# Side-chain edits to a minibinder for a universal stress protein

## The starting design

The starting design was a 65-residue minibinder modelled against a universal stress protein from Chloroflexota.

Target sequence: MPRKLERVLVAVNGSPLDAEVVALSIHLARRDKAKIFVIYVIEVKRTLPLEATIEEEIVKGETILDNAEAVAESLGYQVETELLQAREAGPTIVDEAESRNVDMIVLGLPYKKRFGEFDIGRTVPYVLKNARCQVVLWREPLDRQAP

Starting binder sequence: MVKKAFVAFADNAFPNIPVEPNADGSIDLDEVKAKSLAYNPDAKAVLVFDSDTDKLYEHPIYEEQ

Predicted structure:
């Protein structure tokens, strides 16, 4: 019997996968009416103060989160969004999952190779090593490659 | 040898599943594939994460002809 899903954290990053990652999260959440939190993390360069106001990055982040809300609305599901600033997205995602007591984290995984090794950056490995809850990866569909 | 946590395939969605690594840190791929098929009978691949190298590998469940 599947465990009841109550709280889901979704990390978006401005990629074309964001809509599909949000849609997957809603598909997983719908049966149990789980609450969905969608976050975007602005990674602030270490040469700047952590609380630096980077207007362009804030506008970009707000746009990314507005698009996630629009996807959710089109699917008849409500999500909560939050824009965050931090040095690194991975630790922030894990910390937010703990502070919000989430059952599941959902991340996108861009396609690099059909089989074998992925170039998954720093965020996915950190979350996989440190999250105390279930993690779900949405792998980019293979039909996205041009014919 | 892949040593650590893994994620099983379900259509393009890969939830992690609990699998105990062997004493040498390796992962029993047949167990991962069996659990993935129990979760989604249509699963075609599994993902395995190696926390020593921070690399993620995709393994087909069925041999390609």
């Amino acid at each position: 019997m599947p465990r009841k899903l109550e709280r889901v954290l979704v990390a978006v990053n401005g990629s074309p996968l964001d809509a599909e990652v949000v849609a997957l999260s809603i598909h997983l959440a719908r049966r149990d009416k789980a609450k969905i939190f969608v976050i975007y993390v602005i990674e602030v360069k270490r040469t700047l103060p952590l609380e630096a106001t980077i207007e362009e990055e804030i506008v970009k982040g707000e746009t990314i989160l507005d698009n996630a809300e629009a996807v959710a609305e089109s699917l008849g599901y409500q999500v909560e969004t939050e824009l965050l600033q931090a040095r690194e997205a991975g630790p922030t995602i894990v910390d937010e999952a703990e502070s919000r007591n989430v059952d599941m984290i959902v991340l996108g995984l861009p396609y690099k190779k059909r089989f074998g090794e992925f170039d998954i950056g720093r965020t996915v490995p950190y979350v996989l090593k440190n999250a105390r809850c279930q993690v779900v990866l949405w792998r980019e569909p293979l039909d996205r490659q041009a014919p | 040898m892949v040593k650590k946590a893994f994620v099983a395939f379900a259509d393009n969605a890969f939830p992690n599943i609990p699998v105990e690594p062997n004493a040498d840190g390796s992962i029993d791929l047949d167990e991962v594939k069996a659990k993935s098929l129990a979760y989604n009978p249509d699963a075609k691949a599994v993902l395995v994460f190696d926390s020593d190298t921070d690399k993620l590998y995709e393994h087909p469940i069925y041999e390609e002809q």

The binder's second strand lay alongside the target's V135–R139 strand, joined to it by backbone hydrogen bonds. Its third and fourth strands faced the target's P125–K129 helix and the loop bearing E117 and I120. All structures and changes in binding described here were computed, and none was measured. Each mutant was made from, and compared with, the working design, meaning the best one up to that point.

## L56F and E58D

The binder's L56 rested against the target's L109 and I120, while E58 formed a salt bridge with the target's R139. The double mutant was predicted to bind worse. F56 additionally reached V124, L128 and L137, D58 kept the bridge, and the binder's Y39 gained a hydrogen bond to Q134. These contacts did not explain the decline.

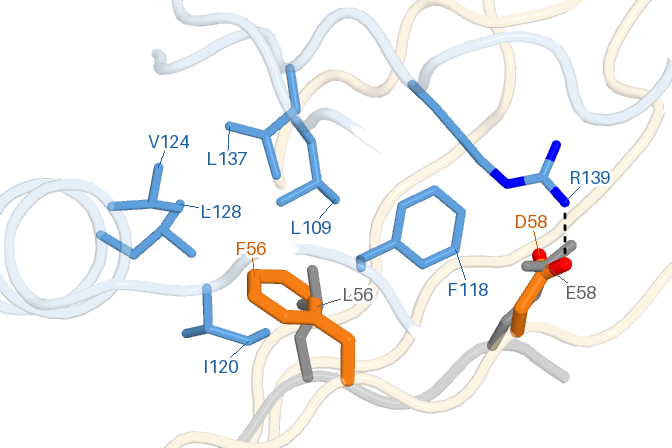
L56F and E58D near the target's L109, I120 and R139, with old side chains gray, new ones orange and target residues blue. In every panel, a dashed line is a polar contact in that particular model; the text goes by what most predictions agree on, which may be fewer bonds.

## K55W

K55, on the binder's fourth strand, paired with the target's E117. Replacing it with tryptophan was predicted to be deleterious. The uncharged ring only grazed E117, so the lost salt bridge was the likely cost.

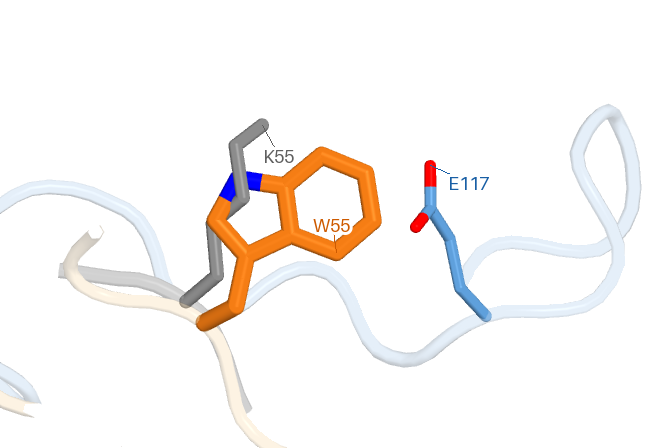
K55W beside the target's E117.

## P15Q

P15, in the binder's second strand, only brushed the target's Q134, V135 and V136. The mutant came out ahead in the prediction and became the working design. Q15 hydrogen-bonded to Q134, and the binder's F9 settled against L24, L28 and V136. Proline fits poorly in strands, so its removal may have let this edge sit better.

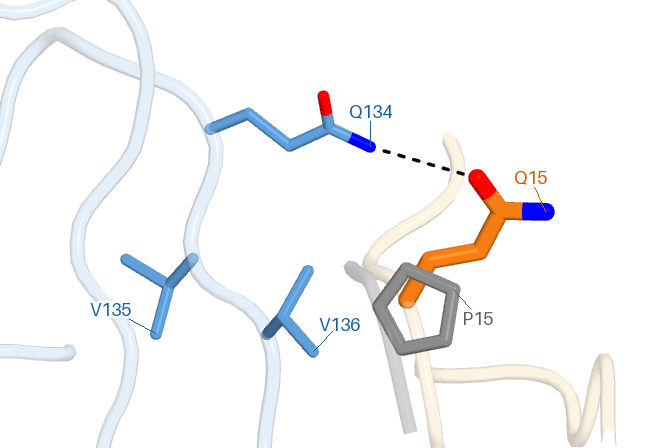
P15Q with the target's Q134, V135 and V136.

## S51A and K55R

The binder's loop residue S51 touched the target's K129, and K55 was bridged to E117. Together the edits were predicted to be neutral and were not kept. A51 still met K129, but R55 found no lasting partner and Q15 lost its bond to Q134. Neither polar contact seemed indispensable here.

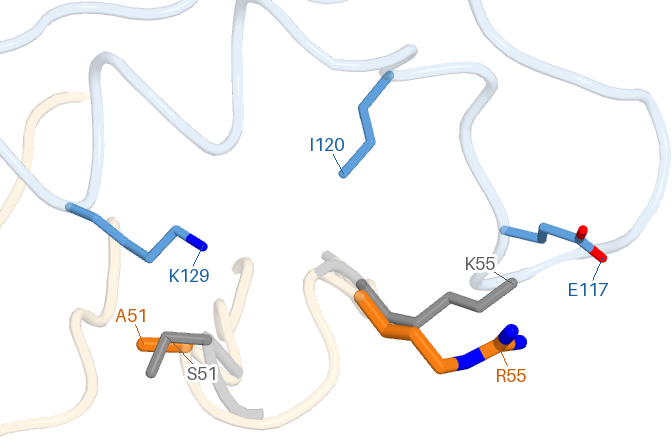
S51A and K55R near the target's E117, I120 and K129.

## F14L

The binder's F14 shared a backbone hydrogen bond with the target's L137 and leaned on R139. By the model, the mutant was less likely to bind. L14 kept both contacts and lay against L137, but the binder's F9 left L24 and V136, and Q15 released Q134. The ring may have helped to position the neighbouring binder residues.

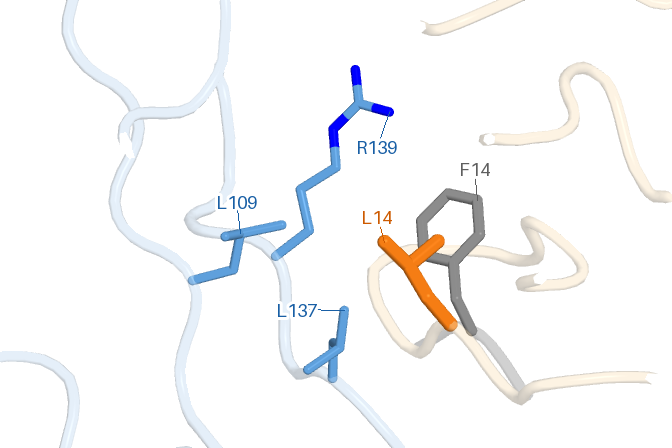
F14L among the target's L109, L137 and R139.

## F49V and S51P

F49, on the binder's third strand, covered the target's P125, L128 and K129, and S51 also touched K129. This mutant was expected to be a much weaker binder. V49 reached only L128 and P51 shifted to P125, while the binder's D54 parted from K129 and F9 from L24. Reduced coverage of the helix or a stiffened loop could have been responsible.

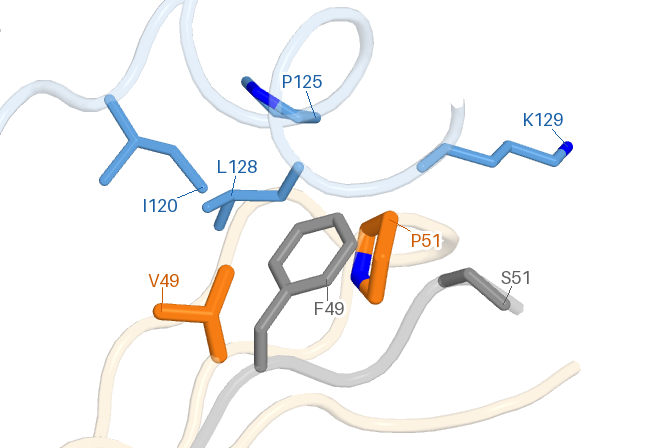
F49V and S51P against the target's P125, L128 and K129.

## N12D and E58Q

The binder's loop residue N12 lay against the target's W138, R139 and P141, bonding to the R139 backbone, and E58 was bridged to the same arginine. Predicted binding was about unchanged, so the working design stood. D12 added a salt bridge to R139 while Q58 fell back to a hydrogen bond, suggesting that one acid made up for the other.

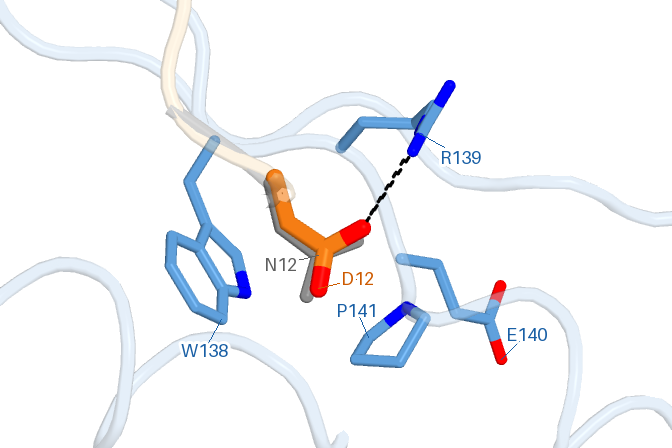
N12D beside the target's W138, R139 and P141.

## A8G, L56I and H59Y

The binder's A8 and H59 had no regular contact with the target, whereas L56 touched L109 and I120 and made a backbone bond with F118. The triple mutant was predicted to bind better, and all three edits were carried forward. I56 nestled against L109, F118 and I120 without that bond, and G8 and Y59 stayed off the interface. Isoleucine suits strands and hydrophobic patches, but its contribution was not isolated.

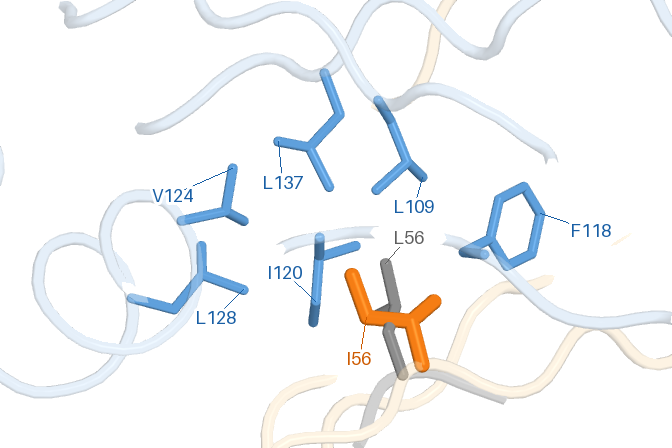
L56I among the target's L109, F118 and I120.

## N12E and K55W

Besides its other contacts, the binder's N12 now made a further hydrogen bond to the target's R139, and K55 paired with E117. The mutant fell far behind in the prediction. E12 lost that extra bond, W55 spread over R114, E117, F118 and D119, and I56 traded F118 for L128. The broader tryptophan contact apparently could not make up for the polar interactions removed.

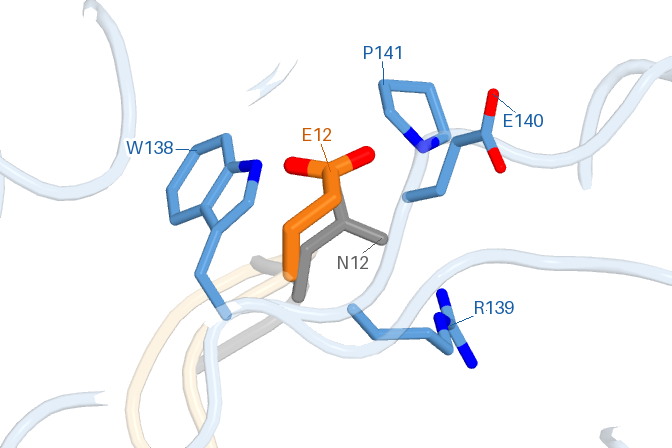
N12E with the target's W138, R139 and P141.

## K4R, F6L and N16A

On the binder's first strand, K4 touched the target's L128 and bonded to its backbone, while F6 lay across L128, V135 and L137. N16 hydrogen-bonded with Q134 and V135. The combination was predicted to be deleterious. R4 kept only the hydrogen bond, L6 only L137, and A16 only its backbone pairing and a nonpolar contact with V135. Every position gave something up, so the cause could not be assigned.

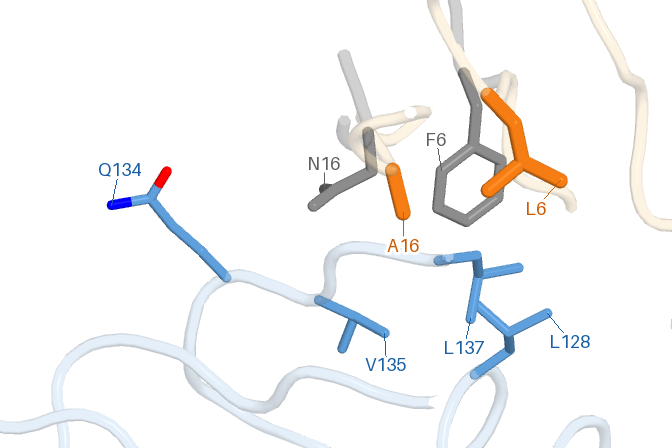
N16A and F6L near the target's L128, Q134, V135 and L137.

## F6L and N12V

The binder's F6 spanned the target's L128, V135 and L137, and N12 sat against W138, R139 and P141. The model made this mutant far less likely to bind. L6 scarcely reached L128, and V12 retained just W138 and the backbone bond to R139. The binder's N16 also lost its bond to Q134. Both ends of the paired strand probably loosened, despite new nonpolar contacts from Q15 and N16.

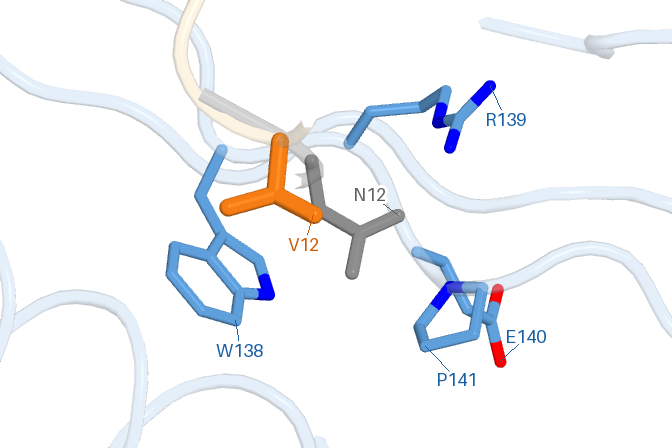
N12V next to the target's W138, R139 and P141.

## N12D, K55M and E58R

The binder's N12 and E58 both engaged the target's R139, and K55 engaged E117. Much weaker binding was predicted for the mutant. D12 formed no salt bridge this time, M55 merely skimmed E117 and F118, and R58 placed a positive charge beside R139. The Q15–Q134 and I56–F118 contacts also disappeared. Repulsion, added to the loss of both bridges, was a plausible cause.

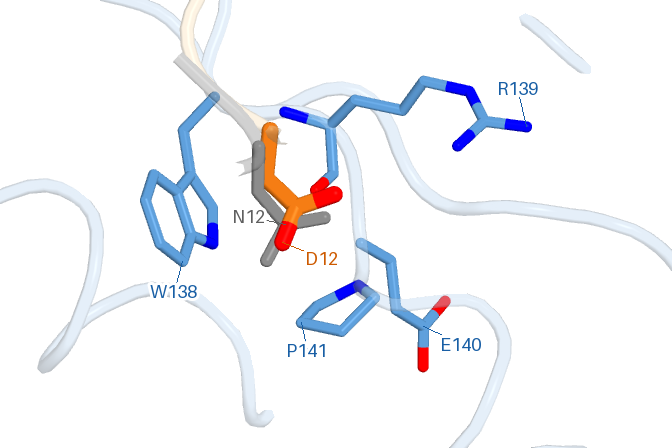
N12D alongside the target's W138, R139 and P141.

## F6Y, N16I and I56E

The binder's F6 and I56 occupied hydrophobic surfaces around the target's L137 and I120, respectively, and N16 bonded with Q134 and V135. These edits were predicted to be strongly deleterious. The complex could not be modelled reliably, leaving the new contacts unknown. Burying a glutamate among nonpolar side chains would be costly, though the other edits may have contributed.

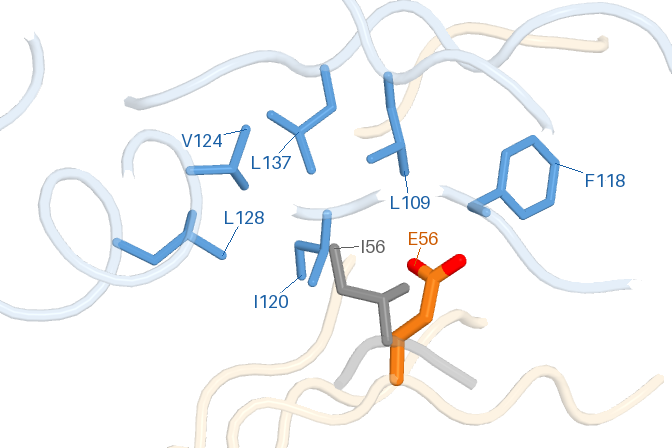
I56E with the target's L109, F118 and I120.

## F6V

Here only the binder's F6 was edited, where it met the target's L128, V135 and L137. The mutant was expected to be a weaker binder. V6 touched L137 alone, although the binder's N16 moved against V135. Like leucine before it, valine seemed unable to span the patch as the ring had.

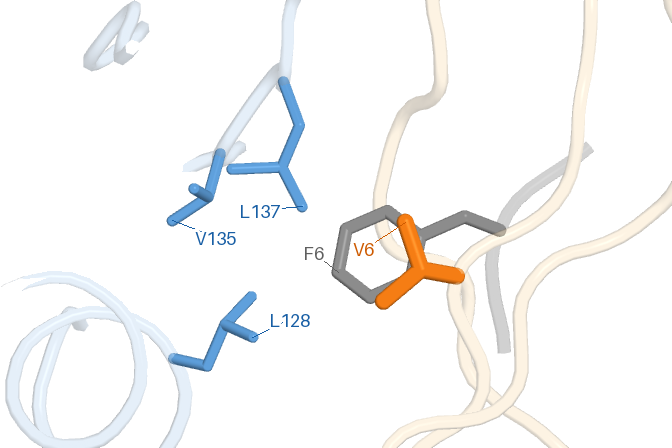
F6V facing the target's L128, V135 and L137.

## F9L

F9, on the binder's first strand, contacted the target's L24, L28 and V136. The edit came out level in the prediction and was not adopted. L9 made only glancing contact with L28 and V136. Elsewhere in the binder, D11 gained a backbone bond to R139 and Q15 met V136, while N12 and N16 loosened at R139 and Q134. Gains and losses may have cancelled.

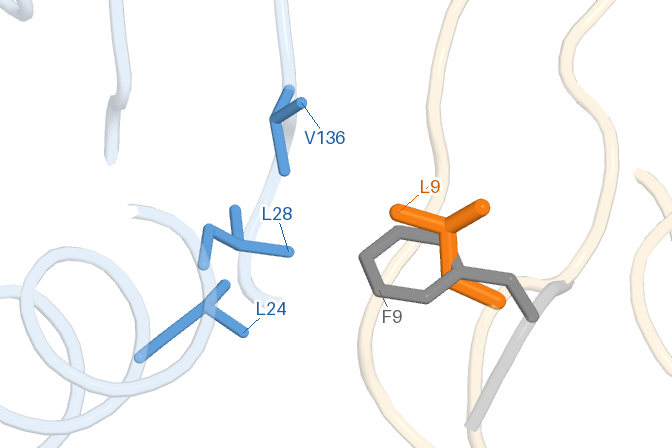
F9L near the target's L24, L28 and V136.

## N16H and K55R

The binder's N16 bonded with the target's Q134 and V135, and K55 paired with E117. The edits were predicted to be beneficial, and both entered the working design. H16 kept the backbone bonds, and R55 this time held the salt bridge. One bond to V135 and the Q15–Q134 bond were lost, so the contacts offered no clear reason for the gain.

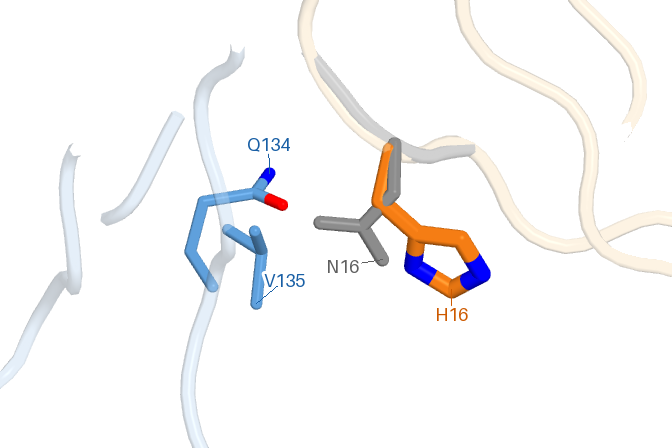
N16H beside the target's Q134 and V135.

## F6L and Q15L

The binder's F6 now rested on the target's L128 and L137, while Q15 touched and hydrogen-bonded to the target's M1. This mutant was predicted to bind worse. L6 kept only L137, and L15 turned to Q134 and V136. The binder's H16 lost its bond to Q134, while F49 gained I120. The result fitted a preference for phenylalanine at position 6, though Q15L may have shared the cost.

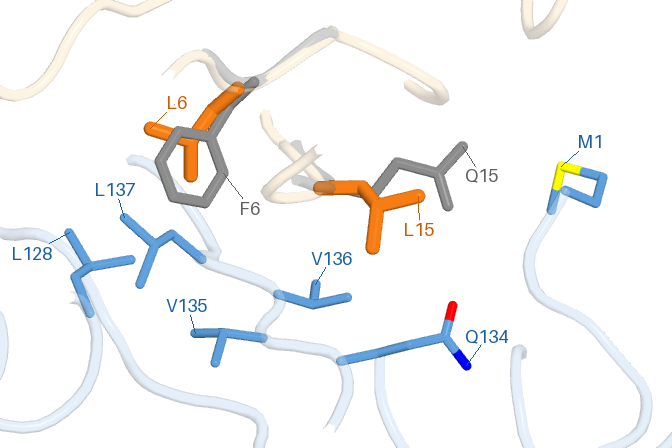
Q15L and F6L among the target's M1, L128, Q134, V136 and L137.

## A10G and D54Q

The binder's loop residue A10 made no persistent target contact, and D54 touched the target's P125 and formed a salt bridge with K129. By the model, the mutant was more likely to bind, and both edits were kept. G10 remained off the interface, and Q54 only brushed I120 and P125. The binder's F49 and S51 left K129 and N12 eased off R139, but V2 reached K129, F6 regained V135, and D11 bonded to R139. Glycine may have relaxed the loop, although the edits were not tested separately.

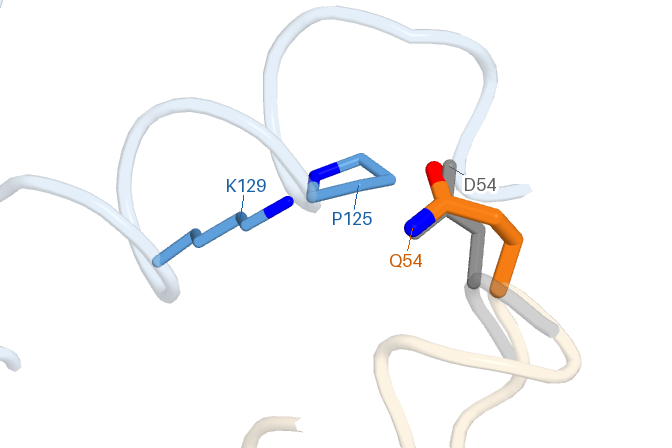
D54Q near the target's P125 and K129.

## The final design and what the target favors

The best design overall carried A8G, A10G, P15Q, N16H, D54Q, K55R, L56I and H59Y. It was predicted to bind far better than the start, with a confidently modelled interface.

Final binder sequence: MVKKAFVGFGDNAFQHIPVEPNADGSIDLDEVKAKSLAYNPDAKAVLVFDSDTQRIYEYPIYEEQ

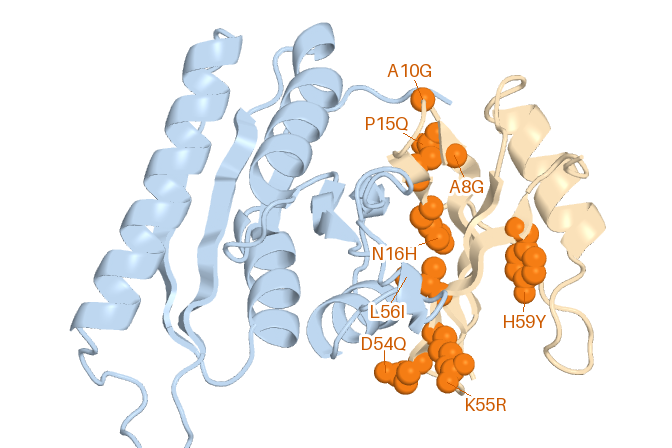
The final complex, with the target pale blue, the binder pale orange and side chains that differ from the start as orange spheres.

The predictions favored a binder strand paired with the target's V135–R139 backbone through positions 12, 14 and 16. Asparagine suited position 12, with aspartate tolerated alongside E58Q. Phenylalanine was preferred to leucine at 14, glutamine to proline at 15, and histidine was accommodated at 16.

Hydrophobic contacts flanked this strand. The favored designs had F6 over the target's L128, V135 and L137, F49 against P125 and L128, and I56 among L109, F118 and I120. Binder position 9 accepted either phenylalanine or leucine.

At the edges, the predictions favored lysine or arginine at binder position 55, facing the target's E117, and an acid near R139, as E58 provided. The salt bridge to K129 proved dispensable. They argued against tryptophan at 55 and smaller side chains at 6. On the less direct evidence of combined edits, they also disfavored valine at 49 with proline at 51, valine or glutamate at 12, an acid at 56 and a positive charge at 58.